Side-chain swaps in a minibinder against an ABM domain-containing protein

The target is a bacterial ABM domain-containing protein.

Target sequence: MNLLRVVRMTFEEKHIQDFINNFEENKQKIRHFEGCKHLELWQDAHNPCIFLTYSHWESEEKLNEYRKSELFGKVWKKTKPLFSEKAVAFSSFQKTLVE

Starting binder sequence: SFGLSADEAYDELMRRVENGEYQDPFFLVEEFEDILEDLVDKKEYKAAAKLYKKFMDYLKRRAPGDKFAAEAASFLLRYFKRFYAPYYSPYLNQ

Computed backbone of the complex, before any changes:
Amino acid sequence: MNLLRVVRMTFEEKHIQDFINNFEENKQKIRHFEGCKHLELWQDAHNPCIFLTYSHWESEEKLNEYRKSELFGKVWKKTKPLFSEKAVAFSSFQKTLVE
Amino acid sequence: SFGLSADEAYDELMRRVENGEYQDPFFLVEEFEDILEDLVDKKEYKAAAKLYKKFMDYLKRRAPGDKFAAEAASFLLRYFKRFYAPYYSPYLNQ
């Protein structure tokens, strides 16, 4: 059962494009990291400064291996300074799918 | 974080840890690292090294049988090696 991961990030307006460029540069490397099964980037419908990543991981162990990786360290080092407030994140399992 | 001294900020962080208020060890470590960054910005490197050692020792004592603490220690070590070791290393053995 895949782990569903949401990370909500809030940026200063002047930094939005830098974040988008950083994500675009790395999205394929992240998507193909061992254990990653799905990756999306969302922008909040009302506040353009808010972005969310939605990802699927084979397990929490795989997510944490990614978060310890050189790839993640490089991405996060570029991303964290662009925030206007602390990131919020959570992990879940799909309990029910309604088709 | 709210104009608190580093020791006061650490005490509040530890209160939250003991109350189980952190669900993700990565973000616990991120908040702790914010305290260290404030000390480094003020050039208080000895204090930063002492506080790092205090928190890492706590996490290592908890880690046997505690996956949350083990993961927190792992995140903290990874970031420390990359970002903070050049500032702290003279003071870590005190």

All structures and effects on binding described here are computed predictions, not measurements.

Trial 1. The starting design is the first reference, the design to beat. Its F75, in helix 4, rests against target N64, R67 and K68. What does the swap F75H do?

Result: Predicted affinity is lower, and the reference stays. The variant cannot be placed reliably on the target. A smaller, more polar ring may be a poorer partner for the hydrocarbon stems of arginine and lysine.

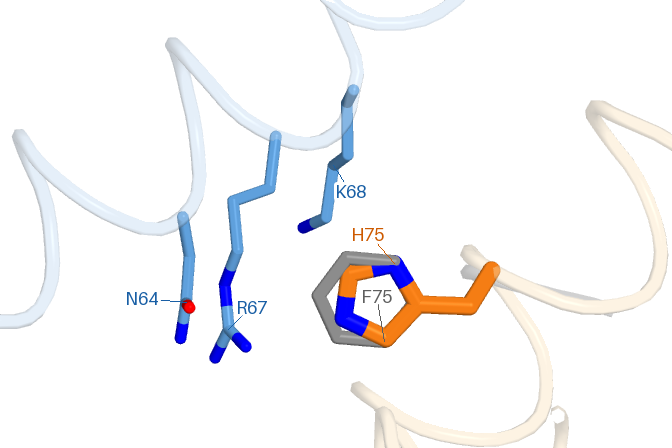
F75H is overlaid on the reference pose near target N64, R67 and K68, with the old side chain gray, the new one orange and target residues blue. The close-ups each come from a single predicted structure, whose polar contacts are dashed; the description keeps to bonds found in a majority of the models.

Trial 2. Binder E30, in helix 2, packs against and hydrogen-bonds to target W76 and forms a salt bridge with K80. How does E30D, one carbon shorter, fare?

Result: It is expected to be a much stronger binder and becomes the reference. D30 keeps these contacts and adds packing and a backbone hydrogen bond with K80. The pose shifts: binder F27 reaches target W76 and binder E71 hydrogen-bonds to target N64, although binder R16 nears the like charge of target K86. The shorter acid probably lets the helix sit more snugly.

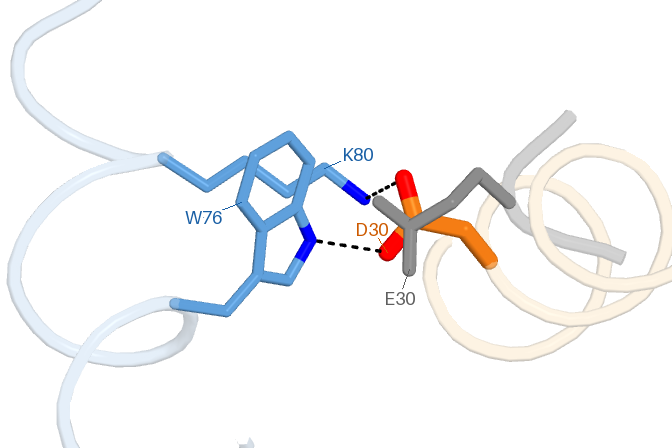
E30D is shown with target W76 and K80.

Trial 3. Binder R78, in helix 4, now lies against target K68. What happens with R78A?

Result: The calculation favors the swap, and it is carried forward. Alanine still touches K68. Elsewhere, binder E37 gains a salt bridge with target K77, while binder R82 hydrogen-bonds to the backbone of target S69 and meets G73. Removing a bulky positive group beside a lysine plausibly eases both crowding and repulsion.

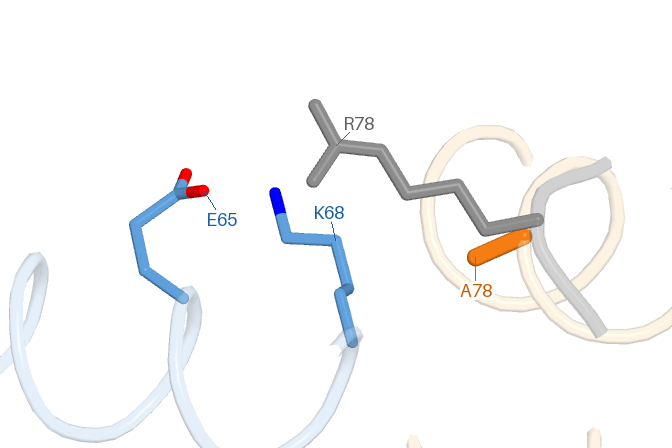
R78A is shown with target E65 and K68.

Trial 4. Binder D34, in helix 2, forms a salt bridge with target K80. What is the effect of D34Y?

Result: The variant comes out far behind in the prediction and is dropped. The binder takes a different pose, in which Y34 only grazes target R67 and W76. Trading a charge pair for a bulky ring may undermine the original arrangement.

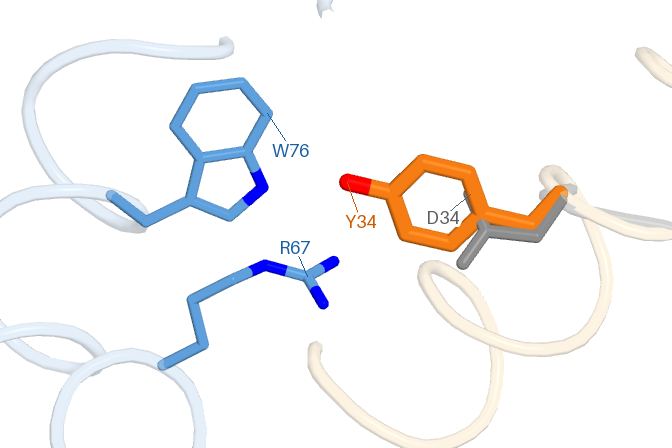
D34Y appears near target R67 and W76, with the reference binder overlaid on the variant's pose.

Trial 5. Binder F26, in helix 2, nestles against target R67, F72 and W76. How does F26E compare?

Result: Predicted affinity is much lower, so F26 stays. E26 still touches R67 and F72 and even forms a salt bridge with R67, while binder F27 picks up target A87 and V88. Position 26 loses W76, however, and a new charge pair apparently cannot replace a ring packed among aromatic neighbors.

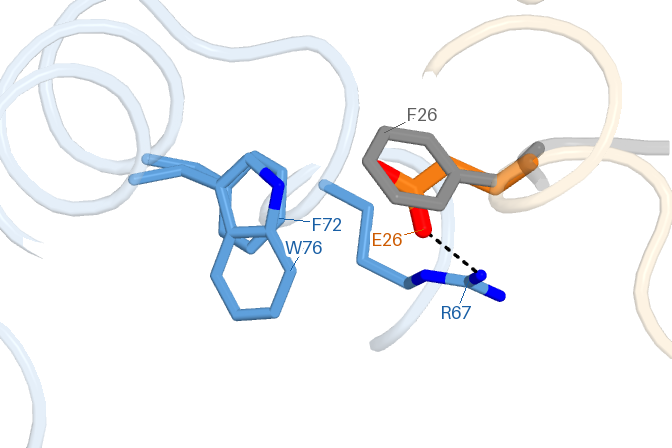
F26E is shown with target R67, F72 and W76.

Trial 6. Binder F2 has no lasting target contact, and the loop residue D24 forms salt bridges with target R5 and R67. Binder F27 touches target W76 and A89, and binder E31 pairs with target K86. What do F2W, D24Q, F27M and E31D do together?

Result: The set is strongly disfavored by the calculation and is not kept. No dependable pose emerges. Losing the D24 charge or the F27 ring could matter, but no single swap can be blamed.

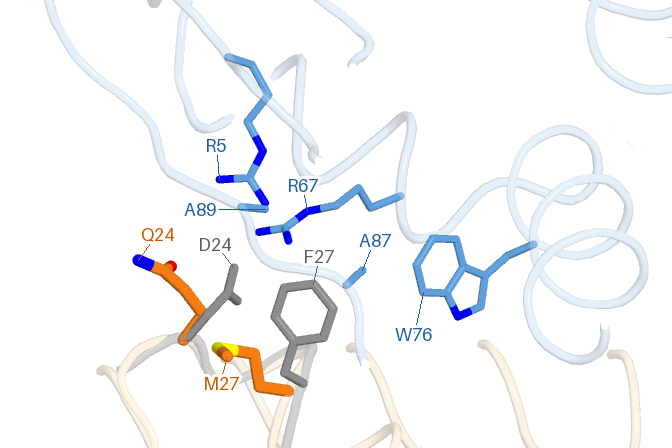
F27M and D24Q are overlaid on the reference pose near target R5, R67, W76, A87 and A89.

Trial 7. Binder D24 pairs with target R5 and R67, binder E71 pairs with target K68, and binder F75 covers target N64, R67 and K68. Binder R82 hydrogen-bonds to the target backbone at K68 and S69 and touches E70 and G73. What follows from combining D24K, E71H, F75Q and R82T?

Result: This is expected to be a far weaker binder, and the reference holds. Its placement on the target is uncertain. A lysine facing two arginines could be repelled, though the trial cannot separate that from the other swaps.

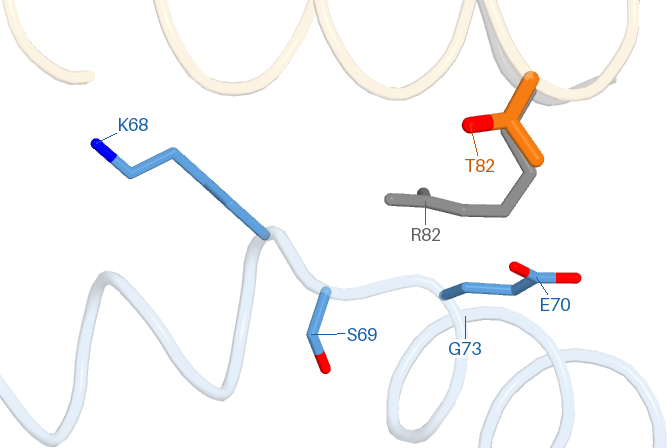
R82T is overlaid on the reference pose near target K68, S69, E70 and G73.

Trial 8. Binder F75 sits against target N64, R67 and K68. What does F75Q do alone?

Result: The swap is predicted to diminish binding and is set aside. Q75 retains only K68. Despite some added packing elsewhere, binder E37 loses its salt bridge to target K77, and binder R82 loses target S69 and E70. A flexible amide probably covers this patch less well than a flat, nonpolar ring.

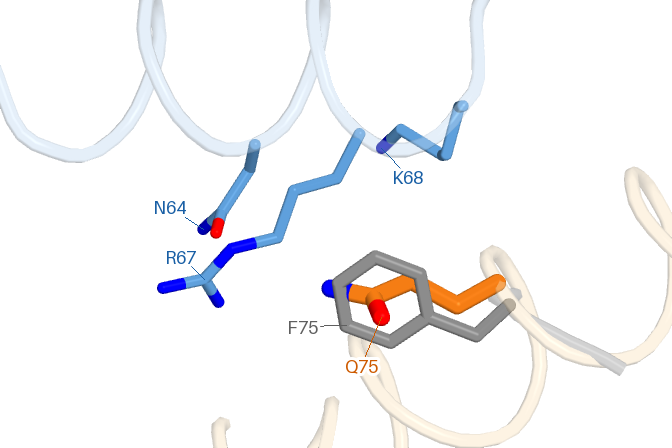
F75Q is shown with target N64, R67 and K68.

Trial 9. Binder D34 pairs its negative charge with target K80. How does D34W fare?

Result: Predicted affinity is far lower, and D34 remains. The binder adopts another pose, with W34 against target A89. As with tyrosine, a large neutral ring seems unable to stand in for a small acid facing a lysine.

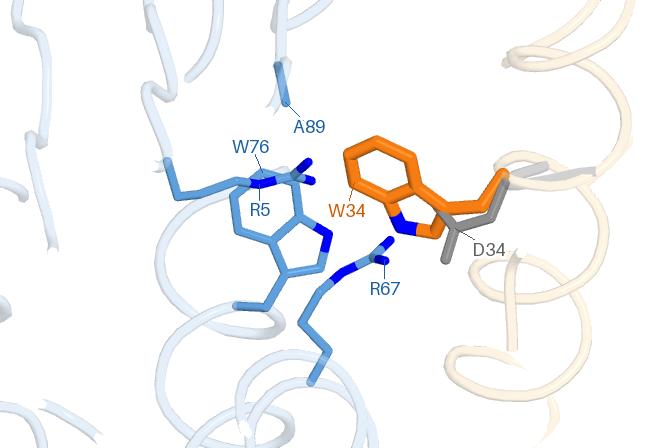
D34W appears near target R5, R67, W76 and A89, with the reference binder overlaid on the variant's pose.

Trial 10. Binder F26 contacts target R67, F72 and W76. What happens with F26V, which keeps the position hydrophobic?

Result: The calculation strongly disfavors it, leaving the reference unchanged. Valine touches R67 and F72 but misses W76. Binder F27 and E31 gain some packing, while binder R82 loses target G73. Hydrophobicity alone appears insufficient without the reach to meet the tryptophan.

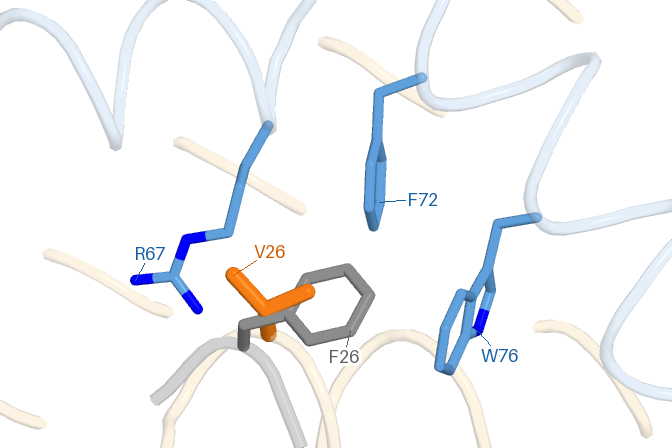
F26V is shown with target R67, F72 and W76.

Trial 11. At the same site, where binder F26 meets target R67, F72 and W76, what does F26Q do?

Result: The variant comes out behind in the prediction and is not kept. Q26 hydrogen-bonds to R67 and packs against R67 and F72, which may explain why it costs less than glutamate or valine. All three replacements lose W76, suggesting that this contact is much of what phenylalanine offers.

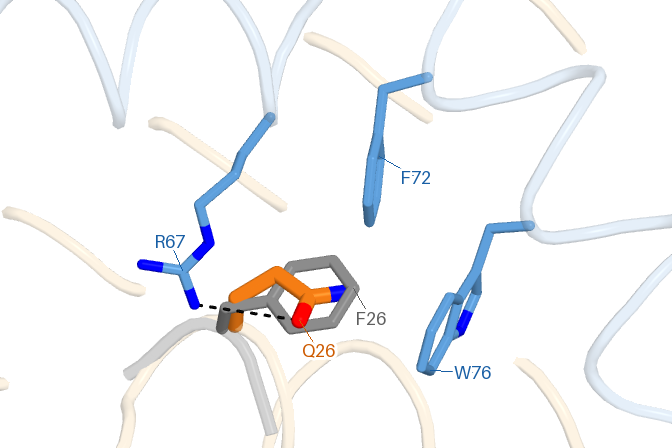
F26Q is shown with target R67, F72 and W76.

Trial 12. Binder R82, in helix 4, hydrogen-bonds to the backbone of target K68 and S69 and leans on E70 and G73. How does R82I compare?

Result: It is predicted to boost binding and joins the reference. I82 touches only E70, but binder Y79 gains a hydrogen bond to the backbone of target R67, and binder F83 gains target K74. These contacts, with one less positive charge near a lysine-rich helix, may outweigh the lost hydrogen bonds.

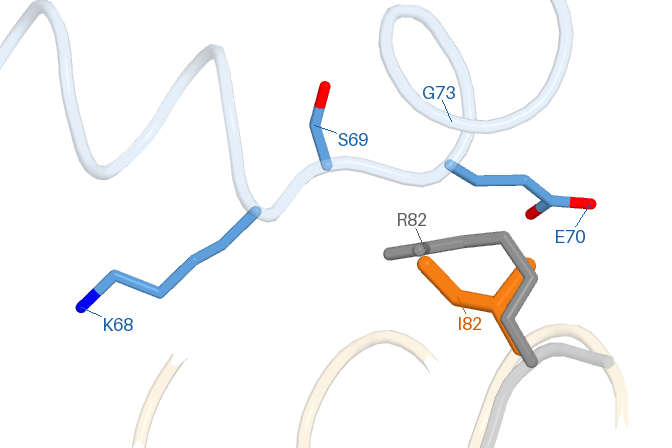
R82I is shown with target K68, S69, E70 and G73.

Trial 13. Binder F83, in helix 4, lies across target G73, K74 and K77. What is the effect of F83Q?

Result: A weaker binder is expected, so F83 stays. Glutamine trades that packing for a hydrogen bond to K77, and binder Y79 loses its bond to target R67. Glycine has no side chain, so G73 likely leaves a flat spot that a ring covers well.

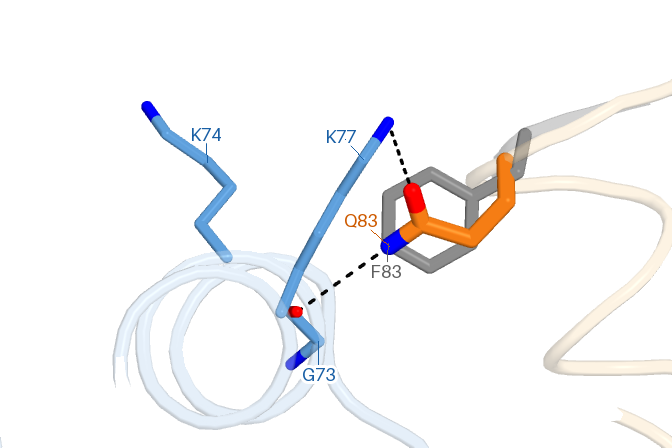
F83Q is shown with target G73, K74 and K77.

Trial 14. Binder D24 pairs with target R5 and R67, and binder D34 with target K80. Binder F83 covers target G73, K74 and K77, the last of which binder Y84 just brushes. What do D24I, D34E, F83V and Y84T do together?

Result: Predicted affinity is much lower, and none of the swaps is kept. There is no trustworthy pose to explain why. Removing the acid at 24 and shrinking the ring at 83 are plausible causes, but neither is isolated.

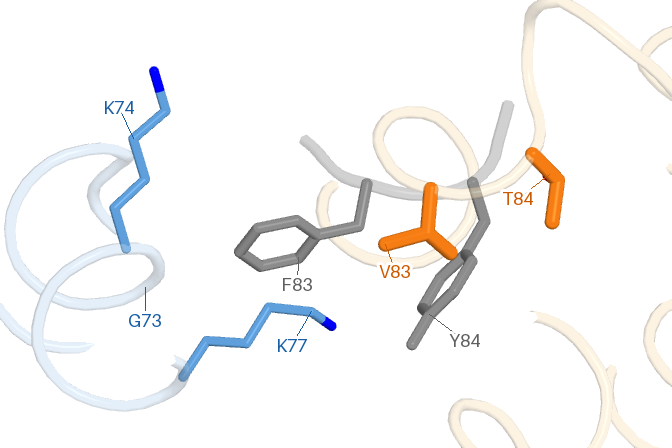
F83V and Y84T are overlaid on the reference pose near target G73, K74 and K77.

Trial 15. Binder F75 packs against target N64, R67 and K68. What happens when F75Y adds a hydroxyl to the ring?

Result: The swap is disfavored by the calculation, and F75 remains. Tyrosine hydrogen-bonds to N64 and R67 and still rests on R67 and K68, but no longer packs against N64. The new bonds may not repay the cost of taking a hydroxyl out of water. Like histidine and glutamine, tyrosine points to a preference for a nonpolar ring here.

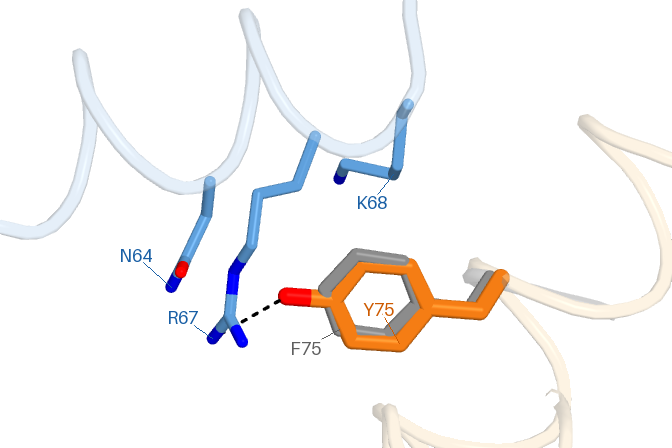
F75Y is shown with target N64, R67 and K68.

Trial 16. Binder E31 forms a salt bridge with target K86. Binder E33 in helix 2, and P86 and Y88 in helix 4, make no persistent target contact. How does the combination of E31D, E33M, P86K and Y88L fare?

Result: It comes out ahead in the prediction, and all four swaps enter the reference. D31 keeps the salt bridge, and the other three still lack stable contact with the target, so the contacts do not explain the gain. Replacing a proline might steady helix 4, but the credit belongs to the set.

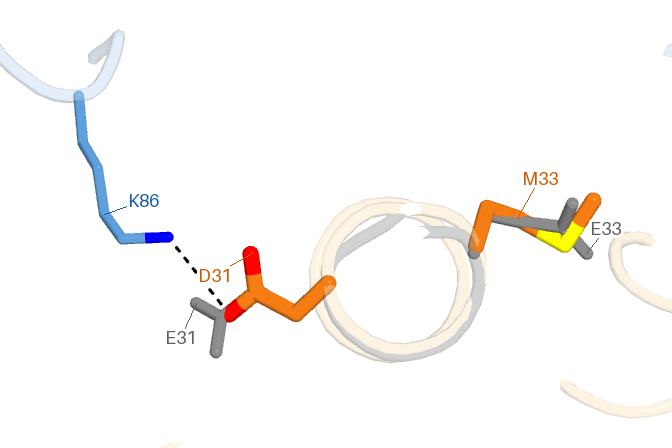
E31D and E33M are shown with target K86.

Trial 17. Binder F27, in helix 2, rests on target W76 and A89. What does F27L do?

Result: Predicted affinity is lower, and F27 is retained. Leucine makes no consistent contact with the target, probably because it lacks the length and flat face needed to span these two residues.

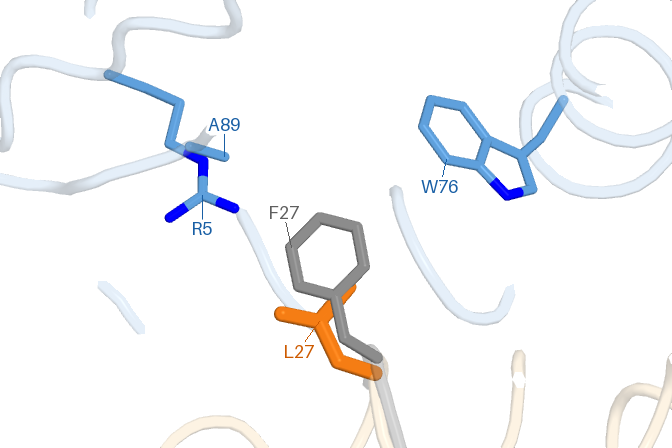
F27L is shown with target R5, W76 and A89.

Trial 18. Binder F27 touches target W76 and A89, and binder D30 engages target W76 and K80. Binder I82 meets target E70, and binder F83 covers target G73, K74 and K77. What follows from F27L, D30Y, I82W and F83Y together?

Result: The set is predicted to diminish binding greatly and is dropped. L27 only skims target A87. Y30 packs against target W76, K80 and F83 but lacks the aspartate's salt bridge and hydrogen bonds. Binder W82 hydrogen-bonds to the target backbone at K68, and Y83 does so at E70, G73 and K74. These additions apparently cannot offset the losses, although only F27L has been tested alone.

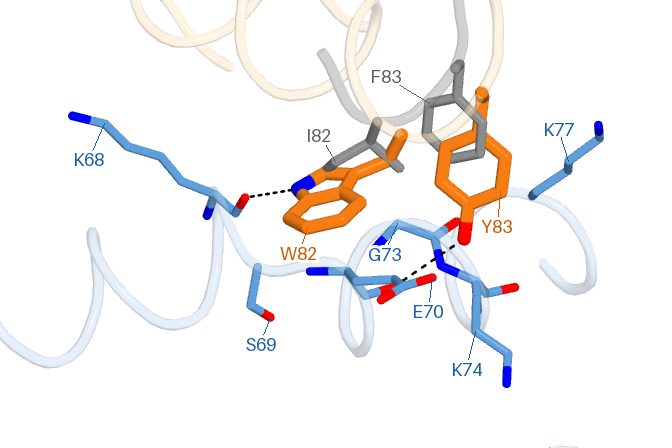
F83Y and I82W are shown with target K68, S69, E70, G73, K74 and K77.

Trial 19. Binder D34 still makes its salt bridge with target K80. How does the neutral amide of D34Q compare?

Result: The variant is expected to be a weaker binder, and the reference stands. Q34 makes only glancing contact with K80. The penalty is smaller than with tyrosine or tryptophan, suggesting that losing the charge has a cost and that bulk adds to it.

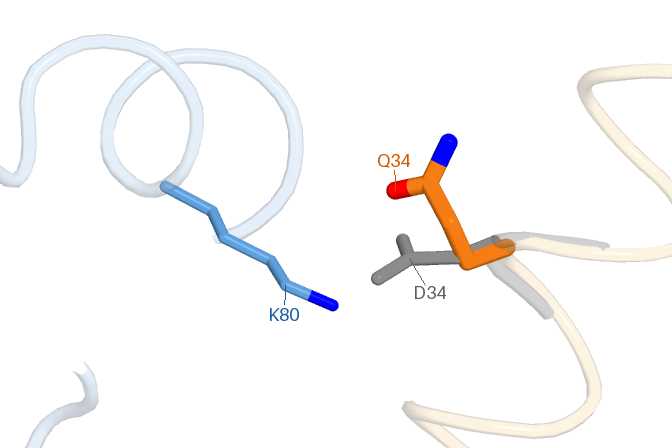
D34Q is shown with target K80.

The best design overall is the reference from trial 16, with a predicted affinity far higher than that of the start. It carries E30D, E31D, E33M, R78A, R82I, P86K and Y88L, and its interface is modelled with confidence.

Final binder sequence: SFGLSADEAYDELMRRVENGEYQDPFFLVDDFMDILEDLVDKKEYKAAAKLYKKFMDYLKRRAPGDKFAAEAASFLLAYFKIFYAKYLSPYLNQ

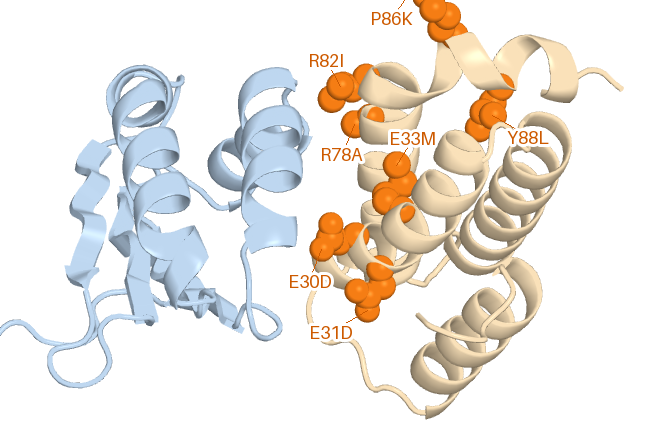
The whole final complex shows the target in pale blue, the binder in pale orange and the side chains that differ from the start as orange spheres.

Against this target, the predictions favor phenylalanine rings flanked by acids. Binder F26 and F27 meet target W76 and its neighbors, F75 covers target N64, R67 and K68, and F83 lies over target G73, K74 and K77. Every single swap tried at these four positions lowers predicted affinity, even when it adds a hydrogen bond or salt bridge.

The acids match the target's many positive charges. Binder D24 pairs with target R5 and R67, D30 and D34 with target K80, D31 with target K86, and E37 with target K77. The evidence is clearest at 30, where aspartate is strongly favored over glutamate, and at 34, where it is favored over every neutral residue tried. The case for D24 rests only on its contacts and on combined swaps.

At binder positions 78 and 82, the predictions favor alanine and isoleucine, respectively, over arginine. They argue against long positive side chains at those two sites, large rings at 34, and giving up aromatic packing merely to gain a polar contact.